Target, a DUF167 domain-containing protein from Sphingomonas: MNQSNNNGGLPFAADADGVTLAVRVTPRASRTEIVGVRDMTDGRLALAVRVASPPAEGKANAALIDFLADTLGIARSAINLRAGTSARLKLVRVSGDGPALAARLAALVGV

Starting antibody Fv: VH: QVQLQESGPGLVEPSGTLSLTCAVSGGSDSEIYALTWVRQTPGTGLEWIGEIFGEVLTIYNPSLKSRVTISVDKSKNQFSLKLSSVIAADTAAYYCARSDLDVGFRIYWGQGTLVTVSS VL: DIQMTQSPSSLSASVGDRVSITCRASQNKYNSVNWYQQKPGKAPKLLINATSKLQSGVPSRVSGSGSGTDFTLTISSLQSEDFATYYCQQVNWFEITFGQGTKVEIK

Modelled complex:
Amino acid sequence: MNQSNNNGGLPFAADADGVTLAVRVTPRASRTEIVGVRDMTDGRLALAVRVASPPAEGKANAALIDFLADTLGIARSAINLRAGTSARLKLVRVSGDGPALAARLAALVGV
Amino acid sequence: QVQLQESGPGLVEPSGTLSLTCAVSGGSDSEIYALTWVRQTPGTGLEWIGEIFGEVLTIYNPSLKSRVTISVDKSKNQFSLKLSSVIAADTAAYYCARSDLDVGFRIYWGQGTLVTVSS
Amino acid sequence: DIQMTQSPSSLSASVGDRVSITCRASQNKYNSVNWYQQKPGKAPKLLINATSKLQSGVPSRVSGSGSGTDFTLTISSLQSEDFATYYCQQVNWFEITFGQGTKVEIK
Repeated sequence: MNQSNNNGGLPFAADADGVTLAVRVTPRASRTEIVGVRDMTDGRLALAVRVASPPAEGKANAALIDFLADTLGIARSAINLRAGTSARLKLVRVSGDGPALAARLAALVGV
Repeated sequence: QVQLQESGPGLVEPSGTLSLTCAVSGGSDSEIYALTWVRQTPGTGLEWIGEIFGEVLTIYNPSLKSRVTISVDKSKNQFSLKLSSVIAADTAAYYCARSDLDVGFRIYWGQGTLVTVSS
Repeated sequence: DIQMTQSPSSLSASVGDRVSITCRASQNKYNSVNWYQQKPGKAPKLLINATSKLQSGVPSRVSGSGSGTDFTLTISSLQSEDFATYYCQQVNWFEITFGQGTKVEIK
């Protein structure tokens, strides 16, 4: 599985102003963590994240945002939950230096 | 169920801008979706133009990227296609589509609209 | 750029025949492949997504398989409603690409 080249197979897309990623969220975990990469229903990849939160909708979203901000070393205000606020498949926009954020995300998923 | 309808001028002069709008109506359970433009000619088959995923991630066909813009007007439940500097080869049937991703992959198509590039 | 090459470009077959259509991606970039059926004057209809997942309402005689760069759509016993043009489509974060199509005609 580690035979992909540098041109694809990532759960996110970057531009100059940030990164957009798809996240598959599982609440009620013992700890909040990235658990890997999962296929989206259309065959593209998403970041799989467990969150240590009650299943209440706002709690899981807040836990995800807190985790990403801490993990990427950025302000919570740089993270915007664009879609899927009531579903476990979410689109997240992270504002900032897109290439730098992409490199950090790639390192987190082992690429 | 989700219904899509393309609209816009059917005739565009060479070097002008092709401009189409897709109206999206009906309900869907899916909160995660992509909005797509595809075109087709009898000789070349289906060609993906681009899509906008979650209203923020836009991916374009590399061969069209310099001339194409897809945008969303959420207040009107519409999305649009603009293709600049058109040539005769841009004559095609244009389809809009919506892909729903939350509860398994489903795709809904518009009926298609013919756009002719001619003086 | 990823190119999708379909084979054959057309075929003639009779009701009851088994037909197979192949699609090759020019690069292995974790491509997922969808298959569409299209009849004249109609929008494409999704048959298979994610290489092998059959869409609701699609008969079980239709199946998809493959991995890496090589993908196959199979119709195990062709029916009259199956005469159409078929397209493969690859999906990744950089681009989405259709194959050139395969026309399945009555013999």

The site centers on the target's M40–R44 loop, with nonpolar strand residues nearby. At the start, antibody residue H:E51 forms a salt bridge with R44, while aromatic side chains lie against the loop. H: and L: mark the heavy and light chains, each numbered sequentially; unprefixed residues belong to the target. All structures and binding effects are computed, and none has been tested experimentally.

## Round 1

What does H:I32L/L:N49S do?

Prediction: The ranking hardly moves, and neither edit is kept. In CDR-H1, leucine reaches L89 where isoleucine had no stable partner, but the shorter framework serine loses asparagine's hydrogen bond to the T41 backbone. L:W93 also gains P11 and F12, so gains and losses may cancel.

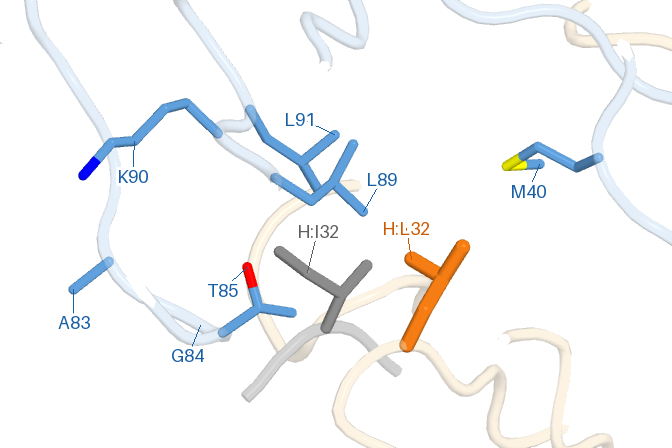
H:I32L near L89, with the old side chain gray, the new one orange and target residues blue. These views use one predicted model apiece and draw its polar contacts as dashes; the description keeps to bonds found in a majority of the models.

## Round 2

How does H:F53V/L:F94P fare?

Prediction: It scores below the start and is dropped. H:F53 in CDR-H2 had rested against M40, while L:F94 in CDR-L3 had no lasting contact. The variant cannot be placed reliably, so the lost ring at H:53 and proline's backbone restriction are only possible causes.

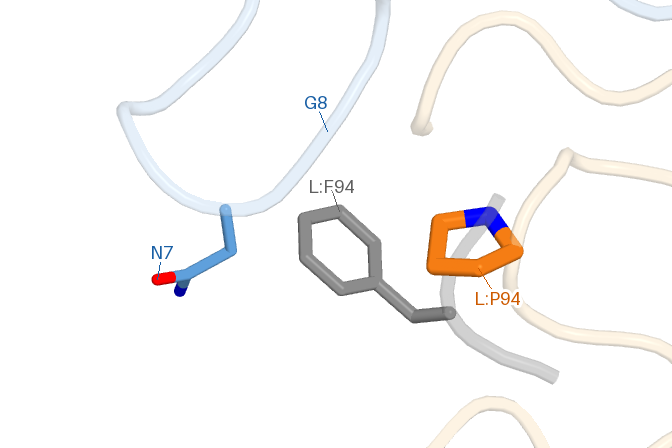
L:F94P near N7 and G8, overlaid on the earlier pose.

## Round 3

What follows from H:L57I/H:D102K?

Prediction: Predicted affinity stays about level, and the start is retained. The antibody shifts, with H:I57 in CDR-H2 meeting A83, L89 and L91 where leucine had no regular contact. Position H:102 engages the target with neither charge. New nonpolar contact does not guarantee a gain.

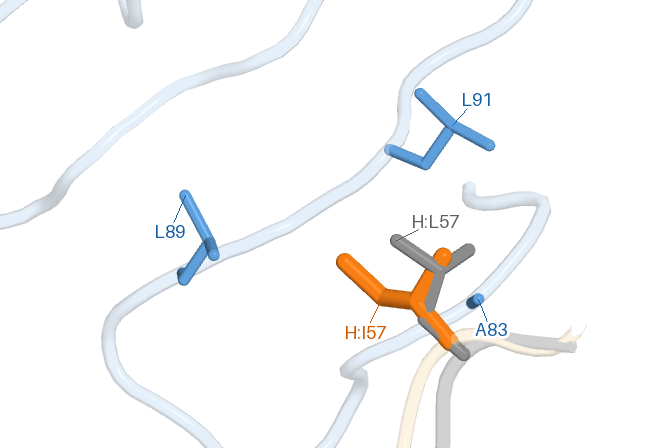
H:L57I beside A83, L89 and L91, with the old binder overlaid on the new pose.

## Round 4

What happens with H:F53R/H:G54S in CDR-H2?

Prediction: The pair ranks far lower and is discarded. Arginine puts a charge where phenylalanine met M40, and serine replaces a glycine that had no stable contact but may help the loop turn. With no dependable pose, both explanations remain guesses.

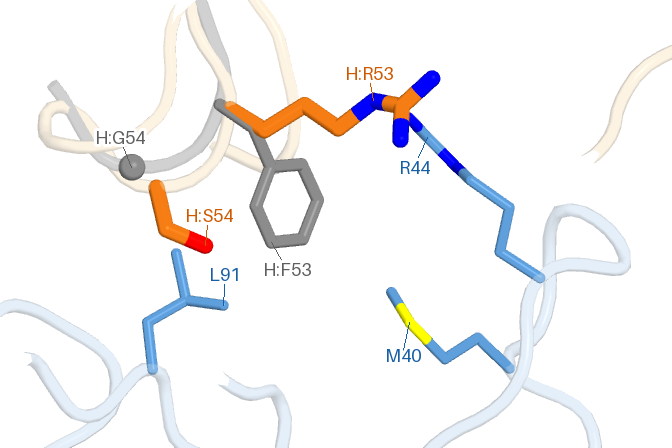
H:F53R/H:G54S near M40, R44 and L91, overlaid on the earlier pose.

## Round 5

How does H:I32L/H:F105N compare?

Prediction: It roughly ties with the start and is not kept. H:L32 again finds L89. In CDR-H3, asparagine retains the ring's contact with T41 but loses D42. New backbone hydrogen bonds from H:D100 and H:G104 to T41 may compensate.

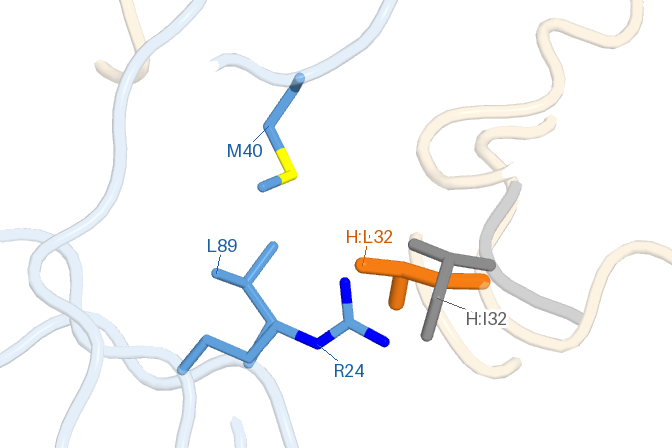
H:I32L near M40 and L89, with the old binder overlaid on the new pose.

## Round 6

What is the effect of H:G104D/L:W93F?

Prediction: Binding is expected to change little, so the start stays. Position H:104 only grazes T41 either way. In CDR-L3, phenylalanine lacks tryptophan's ring NH, and the hydrogen bond to the L45 backbone disappears. It keeps M40 and R44 and lies against A22, L45 and L89, perhaps an even trade.

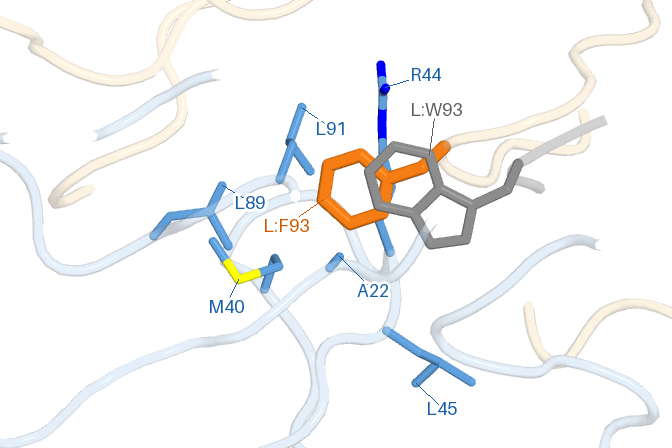
L:W93F among A22, M40, R44 and L45, with the old binder overlaid on the new pose.

## Round 7

Where does L:V91P/L:N92R/L:F94S in CDR-L3 rank?

Prediction: About level with the start, which remains in place. The pose shifts, L:91 trades R44 for G43, and positions L:92 and L:94 stay peripheral. H:E31 gains G84 and T85 while L:S32 loses G43, rearranging the interface without clear benefit.

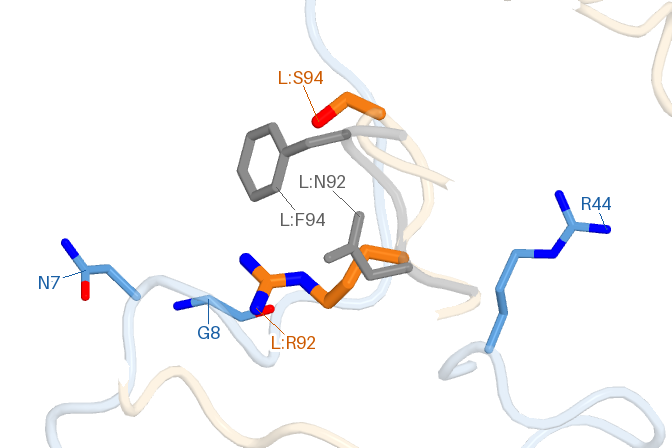
L:N92R/L:F94S with N7, G8 and R44.

## Round 8

What comes of L:V91A/L:E95G in the same loop?

Prediction: It scores above the start and becomes the best design so far. Alanine preserves valine's contact with R44, and L:95 has no stable partner before or after. L:W93 gains F12 and A13, although L:S32 loses G43. Smaller side chains may let the loop settle against the strand, but neither edit is tested alone.

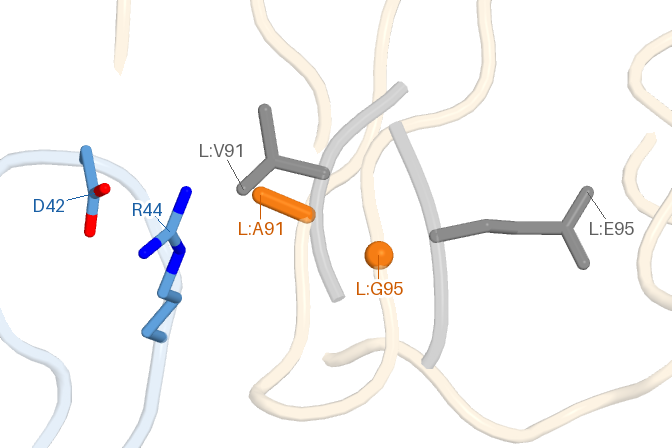
L:V91A/L:E95G with D42 and R44.

## Round 9

What does adding H:A34F/L:W93F do?

Prediction: Predicted affinity falls, and the pair is dropped. L:F93 keeps only A22 and M40 from tryptophan's broad patch, losing hydrogen bonds to the L10 and L45 backbones. In CDR-H1, H:F34 reaches R44, which alanine did not, while H:F53 loses it. The added ring may crowd that arginine.

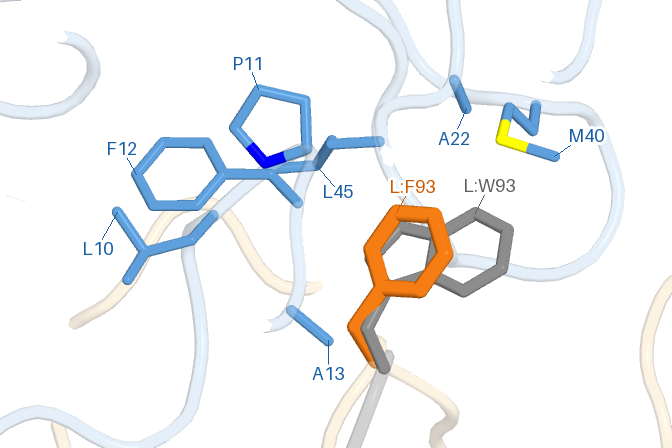
L:W93F with L10, F12, A22, M40 and L45.

## Round 10

How does H:F53E/H:V56W turn out?

Prediction: It is predicted to weaken binding greatly and is set aside. H:F53 had covered M40, R44 and L91, and H:V56 had met R82 and L91. A carboxylate and a bulky indole may fit poorly here, though no reliable pose is available to confirm it.

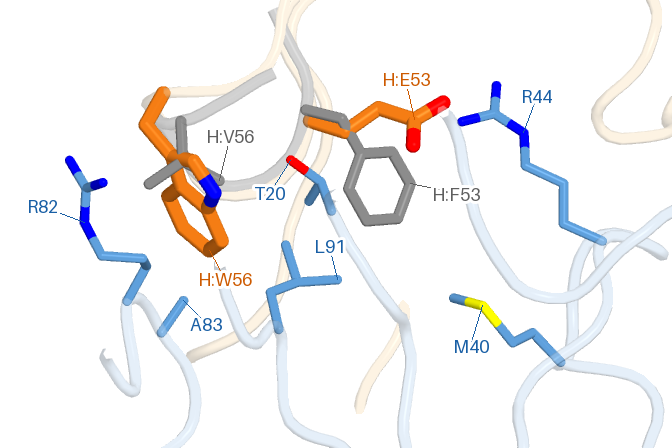
H:F53E/H:V56W near M40, R44, R82 and L91, overlaid on the earlier pose.

## Round 11

What about L:N31G/L:N49S/L:W93F?

Prediction: This combination ranks higher and is carried forward. L:F93 holds P11, F12, A13 and A22 without tryptophan's hydrogen bonds, and L:S49 gives up the bond to T41. In CDR-L1, previously unengaged L:31 now brushes the target, while L:Q27, L:K29 and L:S32 gain hydrogen bonds to N6, G43 and D39, respectively. Glycine's flexibility may allow this fit, although the credit belongs to the edits together.

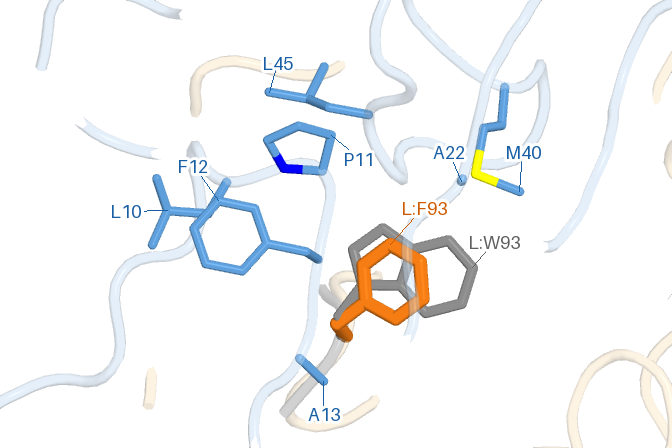
L:W93F beside P11, F12, A13 and A22.

## Round 12

What does L:Y30V/L:S32N do in CDR-L1?

Prediction: Predicted affinity falls sharply, and neither edit stays. Valine merely skims G9, where tyrosine had rested, and asparagine loses serine's hydrogen bonds to D39. The bonds from L:Q27 and L:K29 also vanish, suggesting that the whole loop is unsettled.

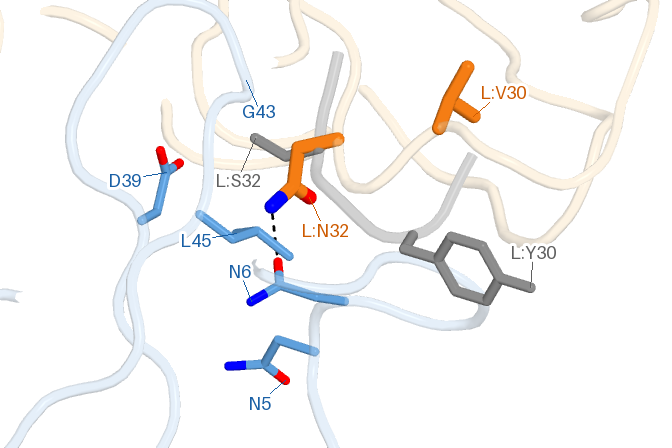
L:Y30V/L:S32N near D39, G43 and L45, with the old binder overlaid on the new pose.

## Round 13

How does the design respond to H:D102V/L:N34Y?

Prediction: It scores far below the best design so far, so both edits are dropped. H:D102 had touched A87, and L:N34 in CDR-L1 had hydrogen-bonded to the D42 backbone. Tyrosine may be too large for that role, but the variant's placement is too uncertain to tell.

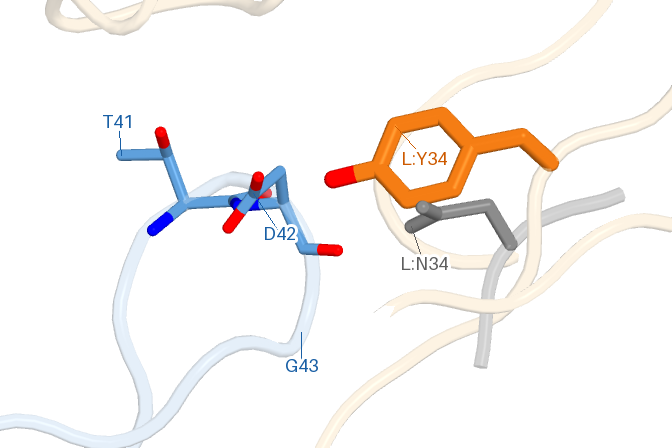
L:N34Y with T41, D42 and G43.

## Round 14

What results from L:Y30L/L:N34Q?

Prediction: The pair is predicted to strengthen binding and becomes the best design so far. Leucine exchanges tyrosine's contact with G9 for nonpolar L45. Glutamine keeps the hydrogen bond to the D42 backbone and, being longer, also lies against that residue. Either could help, as could new contacts of H:L57 with A13 and L:F93 with R44, despite the loss of L:Q27's bond to N6.

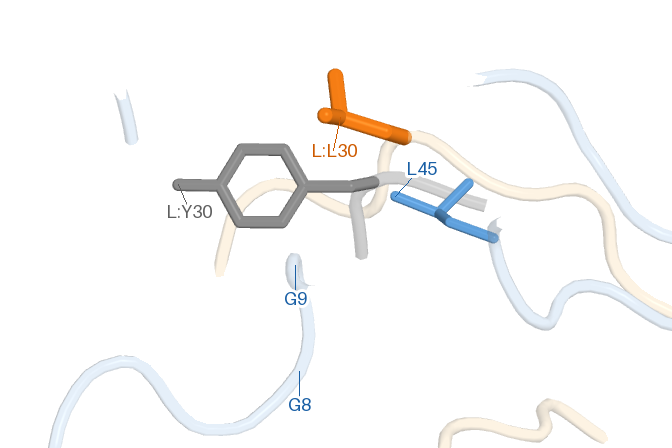
L:Y30L with G8, G9 and L45.

## Round 15

How does H:I32M/H:A34F fare in CDR-H1?

Prediction: It ranks lower and is not kept. H:I32 by now touches A83, L89 and L91; methionine swaps A83 for K90. H:F34 again meets R44 as H:F53 loses it, consistent with competition for space, and H:E31 loses its hydrogen bond to G84.

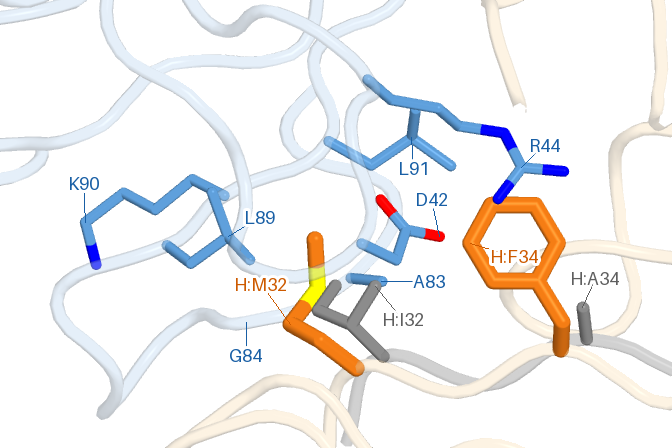
H:I32M/H:A34F with R44, A83, L89, K90 and L91.

## Round 16

What is the effect of H:A34F/L:K29I/L:I96S?

Prediction: Predicted affinity falls steeply, and the edits are discarded. H:F34 reaches R44 in a shifted pose, L:I29 lacks lysine's hydrogen bond to the G43 backbone, and L:96 loses its faint touch on R44. H:E31 also releases G84 and T85, so the cost may be spread across both chains.

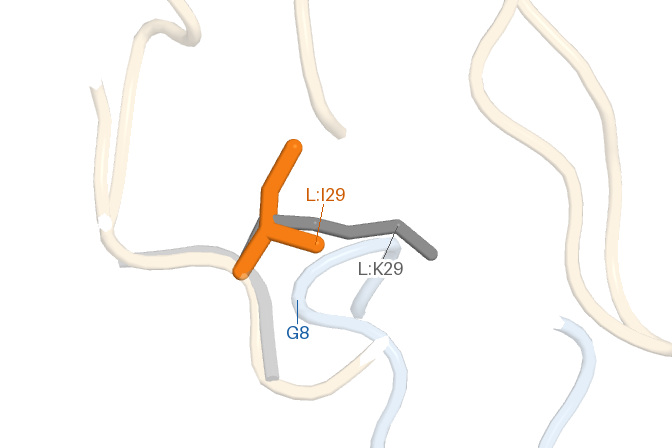
L:K29I near G8, with the old binder overlaid on the new pose.

## Round 17

What happens with H:D29I/H:F105Y?

Prediction: It ranks far lower and is dropped. H:D29 in CDR-H1 had no stable contact, while H:F105 lay against T41 and D42. The added hydroxyl may not fit there, but without a trustworthy pose the contacts cannot explain the result.

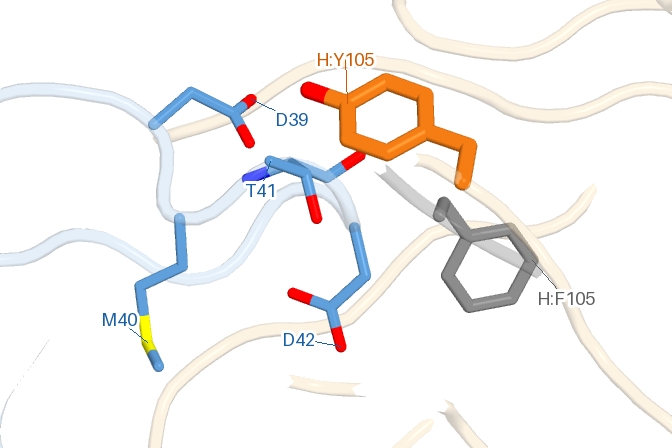
H:F105Y near T41 and D42, overlaid on the earlier pose.

## The final design

The best design overall comes from round 14: VH: QVQLQESGPGLVEPSGTLSLTCAVSGGSDSEIYALTWVRQTPGTGLEWIGEIFGEVLTIYNPSLKSRVTISVDKSKNQFSLKLSSVIAADTAAYYCARSDLDVGFRIYWGQGTLVTVSS VL: DIQMTQSPSSLSASVGDRVSITCRASQNKLGSVQWYQQKPGKAPKLLISATSKLQSGVPSRVSGSGSGTDFTLTISSLQSEDFATYYCQQANFFGITFGQGTKVEIK

It carries L:Y30L/L:N31G/L:N34Q/L:N49S/L:V91A/L:W93F/L:E95G and scores far above the start. Its interface is modeled with moderate confidence.

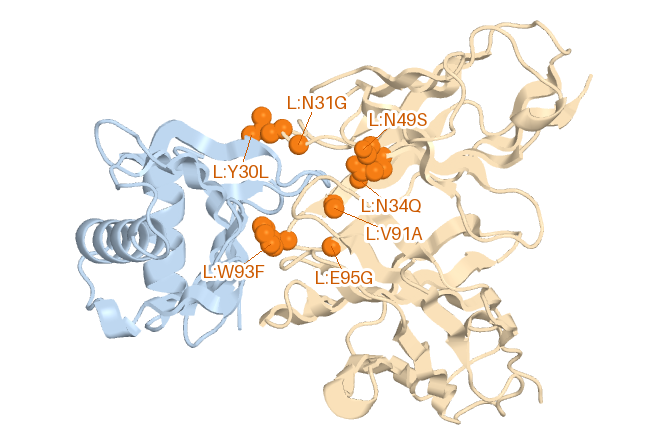
The final complex, with the target pale blue, the binder pale orange and side chains that differ from the start as orange spheres.

## What does this target want from a binder?

The predictions favor surrounding the D39–R44 stretch with polar partners: acidic H:E51 for R44, small L:S32 for D39, the L:Q34 amide for the D42 backbone, L:K29 for the G43 backbone and the H:L101 backbone for T41. H:E31 adds hydrogen bonds along G84–S86.

Around these, they favor nonpolar side chains. H:F53 and L:F93 cover M40 and R44, with L:F93 extending to P11, F12 and A22, and H:F105 rests on T41 and D42. Aliphatic L:L30 meets L45, while H:I32 meets A83, L89 and L91. Small residues at L:31, L:91 and L:95 accompany the gains, possibly by letting the loops settle.

The predictions disfavor combinations that replace H:F53, put a ring at H:34 or L:34, or remove the CDR-L1 hydrogen bonds to D39 and G43, as well as the pair H:D29I/H:F105Y. Because every round changes several residues, these preferences are firmer for the combinations than for any single edit.